# Reshaping a nanobody against NADH dehydrogenase

The starting design is a 112-residue nanobody that sits across helices and strands of an NADH dehydrogenase sequence from Pseudomonadota. Every structure and binding outcome here comes from computation, and none has been measured.

Target: MPSGSPRASRAPSDQRMKMSRERDAGGPIVRGLSAAGFRLDETTVLSAALLTVSDAEAWTPPPLAELTEEALAPILEPAPEFILIGTGDTLARPPRALVDALDARGIGVEAMDSRAAAKAWGVLRSEGRQIGAALYPLGGDPQR

Starting nanobody: EVQLVESGGGLVQAGGSLRLSCVASGITVEDSFLAWYRQPPGNERDWVATILRRIISYADSVKGRFTVSRDNAKNTLYLQMNSLEPEDTATYYCWDAMNDIWGQGTLVTVSS

Backbone model:
Amino acid sequence: MPSGSPRASRAPSDQRMKMSRERDAGGPIVRGLSAAGFRLDETTVLSAALLTVSDAEAWTPPPLAELTEEALAPILEPAPEFILIGTGDTLARPPRALVDALDARGIGVEAMDSRAAAKAWGVLRSEGRQIGAALYPLGGDPQR
Amino acid sequence: EVQLVESGGGLVQAGGSLRLSCVASGITVEDSFLAWYRQPPGNERDWVATILRRIISYADSVKGRFTVSRDNAKNTLYLQMNSLEPEDTATYYCWDAMNDIWGQGTLVTVSS
């Protein structure tokens, strides 16, 4: 029920445009997903990414079990309310030490698979919150 | 298959309170990305609140008056609505963002 296609002849396409959400203030969103990565616009695809409300950058992540604040530095300044960690093709747990260190700074951590994280990023960005995301690559899991 | 069923709507006087429920099946509300939207008569759906695990966000128009919560044992998402105003009159929908599934909605009418 992507309801409410108002049939006002002018309009509508669109999945999320029909659901009144606050317009975003600009900055990166993930517009598509493939094994090649996270597509940000017609020409930009990143295999792994760090996202802030204003910027996206390519990322060479360490193995998830070795993730530290240093690897996340670009998304931790200024300190976000929380970060999403997309853990690749399937949900995995970030290091407890990392989560505890960020919690001590008042920064929440929500881990999910990278596909879910990319979608959640788009929804949460339109809410105007100060957030960050670190996305591990898709397509490395031969089970998929 | 994911299903969401809203209930708890009704007629209430301005200043009053209601609690809406969204009972889920096919997903676990504790682990899900869920939202409340509302559609005022003759208007488009407006975002109300989002819950992703422990992360909760509210539209400015409802902050301080509405609260989202979960009952994981009942697999139910709630929207507690306090200090209701006539402008809150709408059909309220629960949405599962990951699966793009909507409930059928529950009508809230706030009389002045």

Residues are numbered sequentially along each chain, not by an antibody scheme. On the target's helical surface, the binder's F33 in CDR1 rests against A120, V123 and L124. In CDR3, W95 reaches target M19 and V123, while M98 covers A116, K119 and A120. CDR2 meets the target's strands, with L52 on M112, R53 on E110, and I55 on F82 and E110. Binder T50 and S57 hydrogen bond to target E127, and the framework leans on the target's N-terminal region.

Each variant is made from the best design so far, called the baseline, and compared with it.

## 1. I55K and A97I

Binder I55 lies against target F82 and E110, while A97 only grazes target K119. Is I55K with A97I enhancing, neutral or detrimental for predicted affinity?

Detrimental. The variant has no reliable pose, so its contacts are unknown. Lysine may be a poorer partner for the ring of F82, but the two substitutions cannot be judged separately here. Neither is kept.

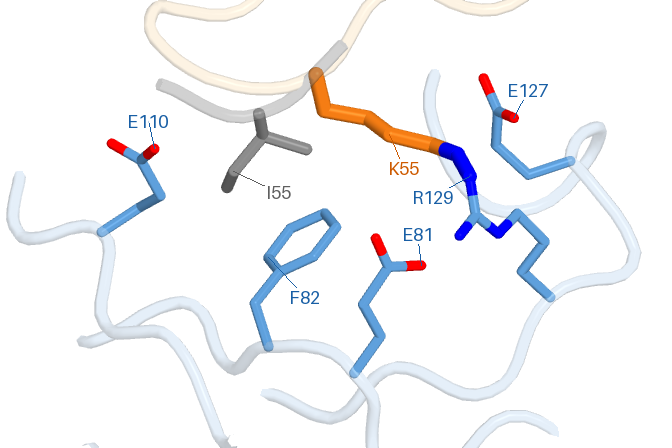
I55K near target F82 and E110, with the old side chain in gray, the new one in orange and target residues in blue. Only one of the repeated predictions is pictured each time, with dashes for its possible hydrogen bonds; a bond that most other predictions lack is treated as absent in the text.

## 2. I55V and S57D

I55V trims the side chain touching target F82 and E110. S57D replaces a serine that hydrogen bonds to target E127 and R129. Does the pair improve, impair or maintain binding?

It is predicted to impair it, and the baseline stays. The binder's placement becomes uncertain. Aspartate could repel E127, and valine could cover less of F82.

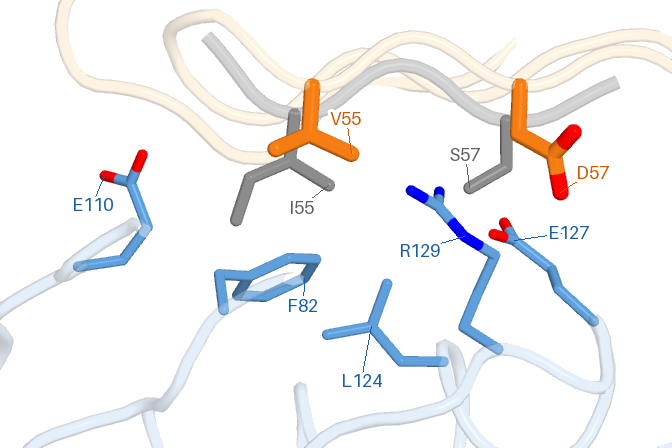
I55V and S57D with target F82, E110, E127 and R129.

## 3. R53W

Binder R53 leans on target E110 and forms a salt bridge with it. What is the predicted effect of R53W on binding?

Negative, so arginine stays. No dependable pose emerges. Tryptophan is neutral, broad and rigid, so lost charge pairing and awkward bulk are both plausible causes.

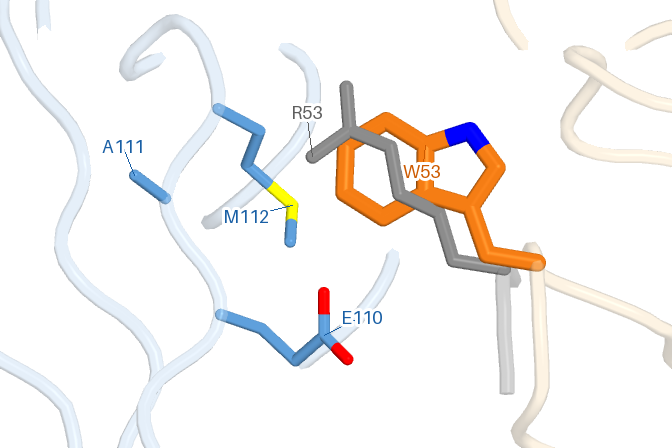
R53W beside target E110, A111 and M112.

## 4. F33W

Binder F33 sits on the hydrophobic patch formed by target A120, V123 and L124. What does F33W do to the modelled strength of the complex?

It weakens it, and the substitution is dropped. The new contacts cannot be read with confidence. Tryptophan is still aromatic, but its larger ring system may not fit against this helical surface.

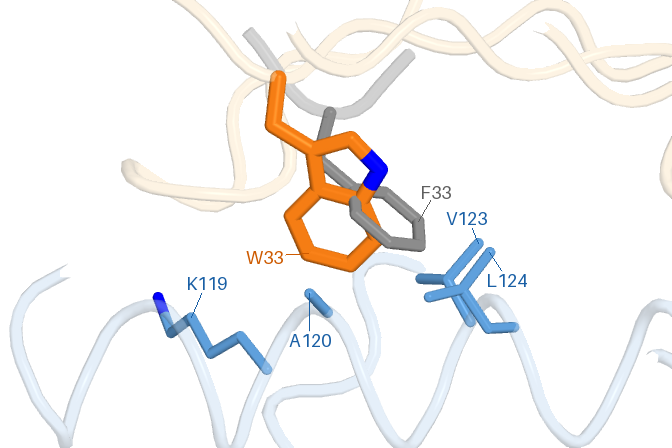
F33W with target K119, A120, V123 and L124.

## 5. R53Y and S57D

Binder R53 pairs with target E110, and S57 hydrogen bonds to target E127 and R129. Is predicted binding lower or higher after R53Y and S57D?

Lower, leaving the baseline unchanged. There is no trustworthy structure to inspect. Together the substitutions make CDR2 more negative where it faces target glutamates, which may explain the loss.

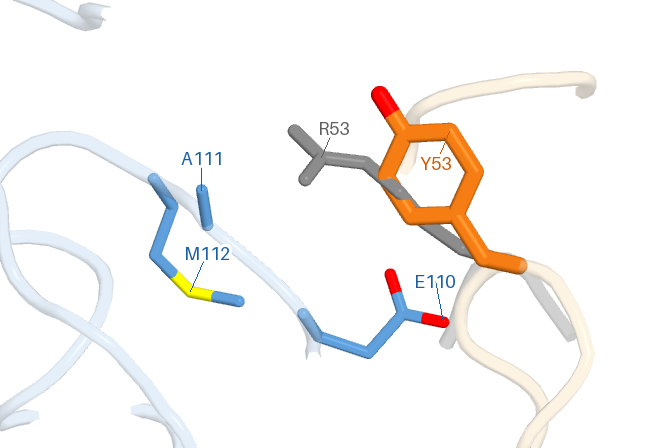
R53Y near target E110, A111 and M112, with the variant laid onto the baseline's pose.

## 6. A97V

Binder A97 makes only glancing contact with target K119. Is A97V a substitution you would regret ordering?

Not really, since predicted binding is about the same. The pose shifts, and valine touches target K119 and V123, with a backbone hydrogen bond to K119. These added contacts bring no clear gain, and the baseline keeps alanine.

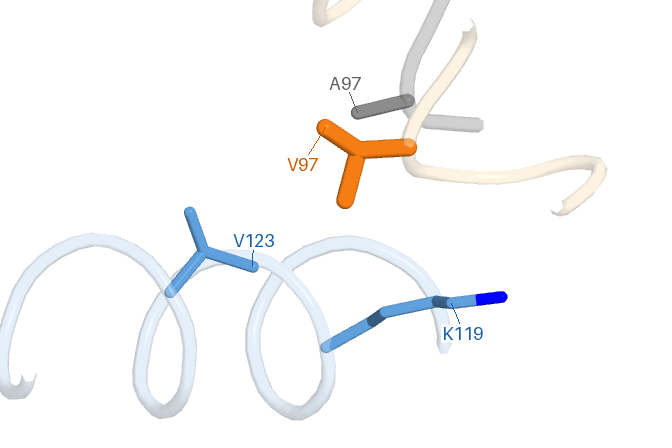
A97V beside target K119 and V123.

## 7. W95L and A97D

In CDR3, W95 rests on target M19 and V123, and A97 brushes target K119. Does W95L with A97D enhance predicted affinity, leave it alone or reduce it?

It reduces it, and both are discarded. The model cannot place this variant reliably. Leucine offers less surface than tryptophan, and aspartate may be costly to bury near V123, but neither is tested alone.

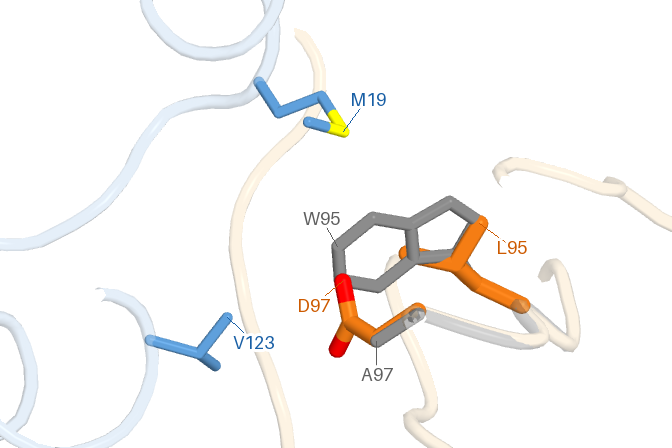
W95L and A97D near target M19 and V123, with the variant laid onto the baseline's pose.

## 8. M98V

Binder M98 stretches over target A116, K119 and A120, with a backbone hydrogen bond to K119. Should we expect M98V to improve, impair or maintain binding?

The prediction is that it impairs it, so methionine stays. The pose is too uncertain to interpret, though valine may simply be too short to cover this patch.

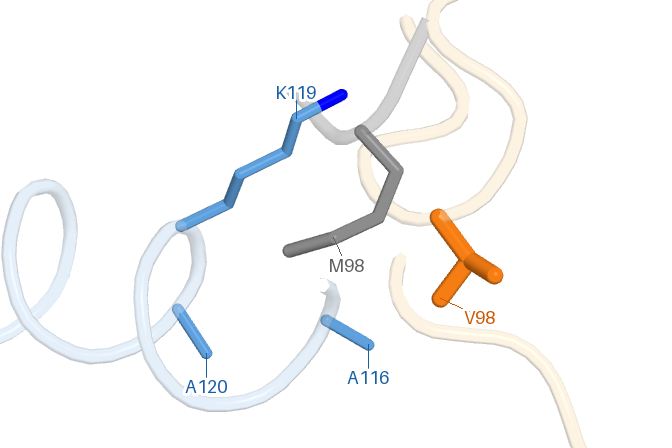
M98V with target A116, K119 and A120.

## 9. R53H and M98F

R53H replaces the salt-bridge partner of target E110, and M98F puts a ring where methionine meets target A116, K119 and A120. What is the predicted effect on binding?

Positive, and this variant becomes the baseline. In a shifted pose, H53 touches E110 and hydrogen bonds to it. F98 lies against A116 and K119, without the A120 contact or the backbone hydrogen bond. The contacts do not readily explain the gain, and neither substitution can take the credit alone.

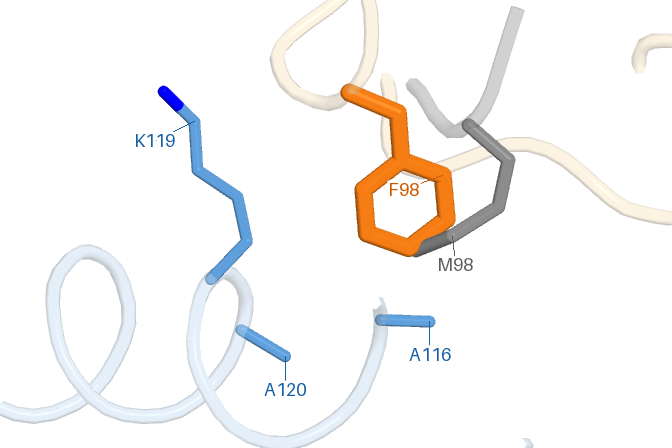
M98F against target A116, K119 and A120.

## 10. I55W

Binder I55 contacts F82 and E110 on the target's strands. What does I55W do to the computed strength of the complex?

It strengthens it, and W55 joins the baseline. The pose adjusts, with tryptophan keeping both partners, reaching target G108 and hydrogen bonding to E110. Its broad ring probably suits the space beside a glycine, while its ring NH offers a donor that isoleucine's side chain lacks.

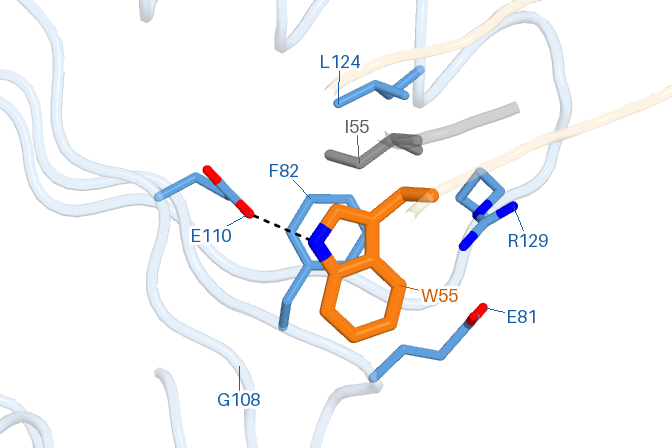
I55W among target E81, F82, G108 and E110.

## 11. F98I

In the current baseline's pose, binder F98 touches target M112 and A116. Is predicted binding lower or higher after F98I?

Higher, so I98 is carried forward. The binder moves, and isoleucine settles on target A116 and A120, restoring the backbone hydrogen bond to K119. Binder L52 also gains contact with target E110. A more compact hydrophobic side chain may let CDR3 sit more snugly against the helix.

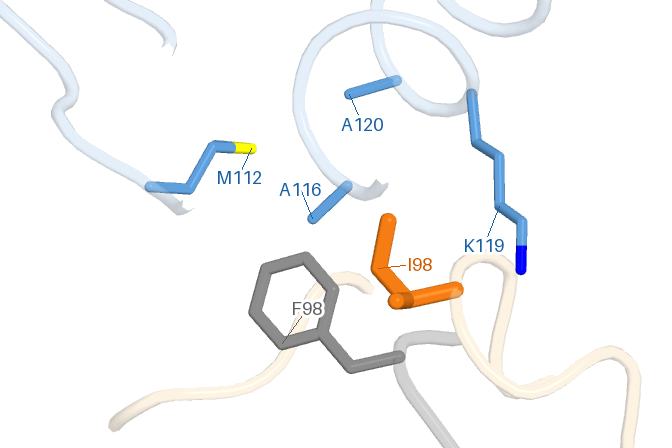
F98I with target M112, A116, K119 and A120.

## 12. W55I

Binder W55 covers target F82, G108 and E110 and hydrogen bonds to E110. Would you regret ordering W55I, a return to the starting residue?

Probably, because predicted binding gets far worse. The pose shifts, and isoleucine retains F82 and E110 but loses G108 and the hydrogen bond. This supports the idea that tryptophan's reach and donor matter, and W55 stays.

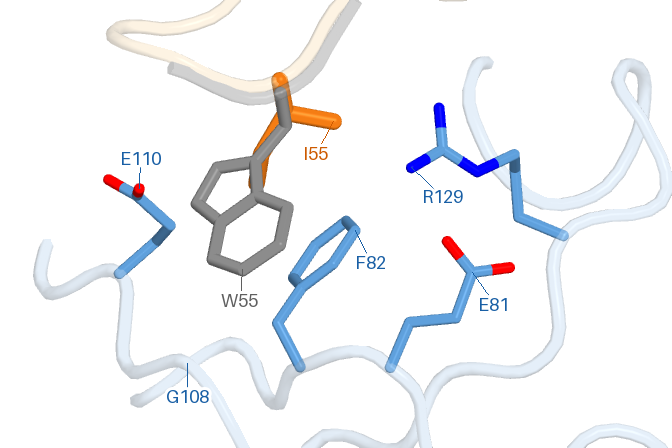
W55I near target F82, G108 and E110.

## 13. I98V

Binder I98 rests on target A116 and A120 and has a backbone hydrogen bond to K119. Is I98V enhancing, neutral or detrimental for predicted affinity?

Strongly detrimental, so isoleucine remains. In the altered pose, valine touches only A116. It is just one carbon smaller, but having fallen short of both methionine and isoleucine, it seems to lack the reach needed here.

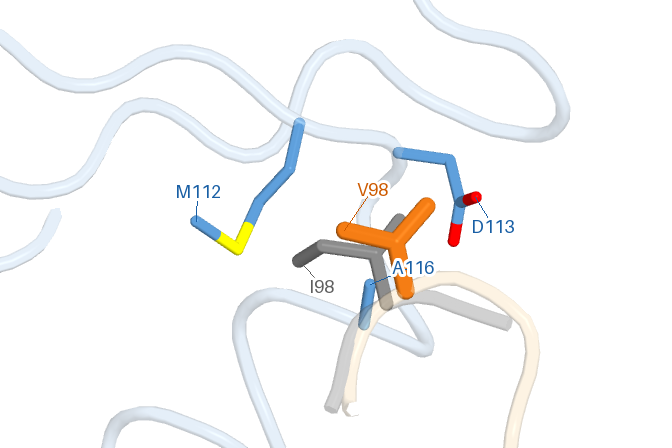
I98V near target M112, D113 and A116, with the old binder laid onto the new pose.

## 14. F33L and H53R

Binder F33 contacts target A120, V123 and L124, while H53 hydrogen bonds to target E110. Does F33L with H53R improve, impair or maintain binding?

It is predicted to improve it, and both enter the baseline. As the pose shifts, L33 keeps A120 and V123 but leaves L124, and R53 recovers the salt bridge with E110. Binder I56 also gains a backbone hydrogen bond to target R129, as seen in the starting design. The benefit could come from the charge, the smaller residue at 33, or both.

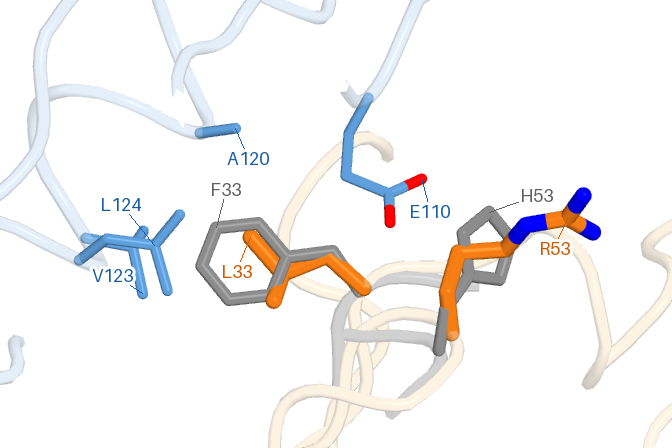
F33L and H53R with target E110, A120, V123 and L124.

## 15. S57D

Binder S57 hydrogen bonds to target E127. In brief, what is the predicted effect of S57D alone on binding?

Very negative, and serine stays. The binder shifts, and D57 touches target R129 but makes no hydrogen bond to E127. Binder I56 loses its backbone bond to R129, and a new contact between W55 and target E81 does not compensate. Repulsion from E127 is a likely cause, consistent with both earlier variants carrying S57D.

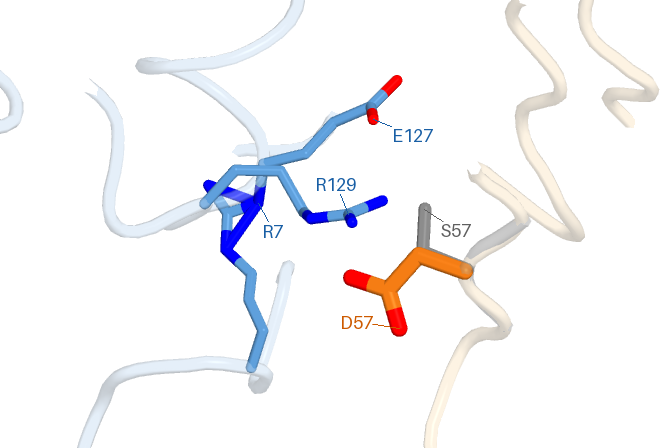
S57D near target R7, E127 and R129, with the old binder laid onto the new pose.

## 16. R53F and I98G

Binder R53 forms the salt bridge with target E110. I98 now covers target A116, K119 and A120, with its backbone hydrogen bond to K119. What do R53F and I98G do to the modelled strength of the complex?

They weaken it greatly, and neither is kept. No credible pose remains. Phenylalanine cannot pair with a charge, and glycine has no side chain to cover the helix, so either could contribute.

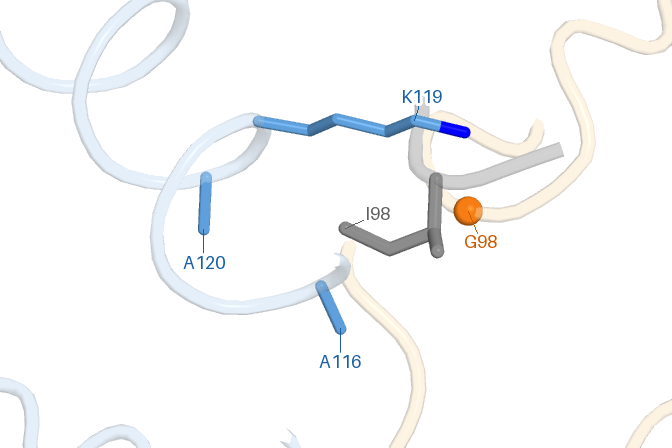
I98G near target A116, K119 and A120, with the variant laid onto the baseline's pose.

## The final design

The best design is variant 14, which differs from the start by F33L, I55W and M98I. It is predicted to bind far better than the starting nanobody, and its interface is modelled with confidence.

Final nanobody: EVQLVESGGGLVQAGGSLRLSCVASGITVEDSLLAWYRQPPGNERDWVATILRRWISYADSVKGRFTVSRDNAKNTLYLQMNSLEPEDTATYYCWDAINDIWGQGTLVTVSS

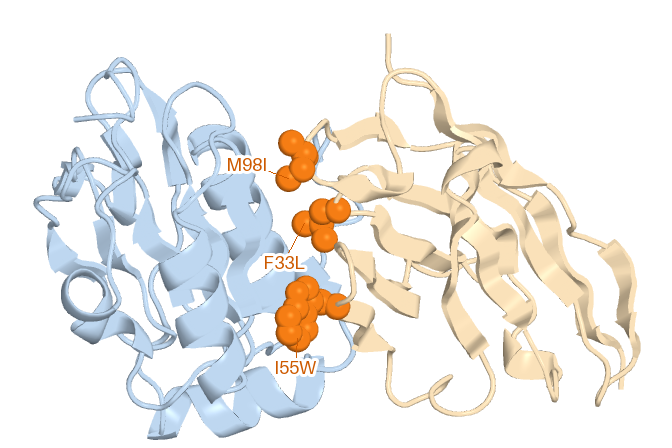
The whole final complex, with the target in pale blue, the binder in pale orange and side chains that differ from the start as orange spheres.

## What this target wants from a binder

In CDR2, the predictions favor tryptophan at 55, covering target F82 and G108 while hydrogen bonding to E110. At 53 they favor a polar partner for E110: arginine in the final design, although histidine also appears in an improved variant. Serine at 57 suits target E127, which also takes hydrogen bonds from binder W47 and T50.

Against the helical surface, they favor medium-sized hydrophobic side chains. Isoleucine at 98 spans target A116, K119 and A120. Leucine at 33 fits target A120 and V123, though it is never tested alone. Binder W95 and A97 also rest on V123.

The predictions argue against aspartate at 57, tryptophan at 33 or 53, a return to isoleucine at 55, and a side chain as short as valine at 98. Tyrosine and phenylalanine at 53 also look unpromising, but each is seen only alongside another substitution.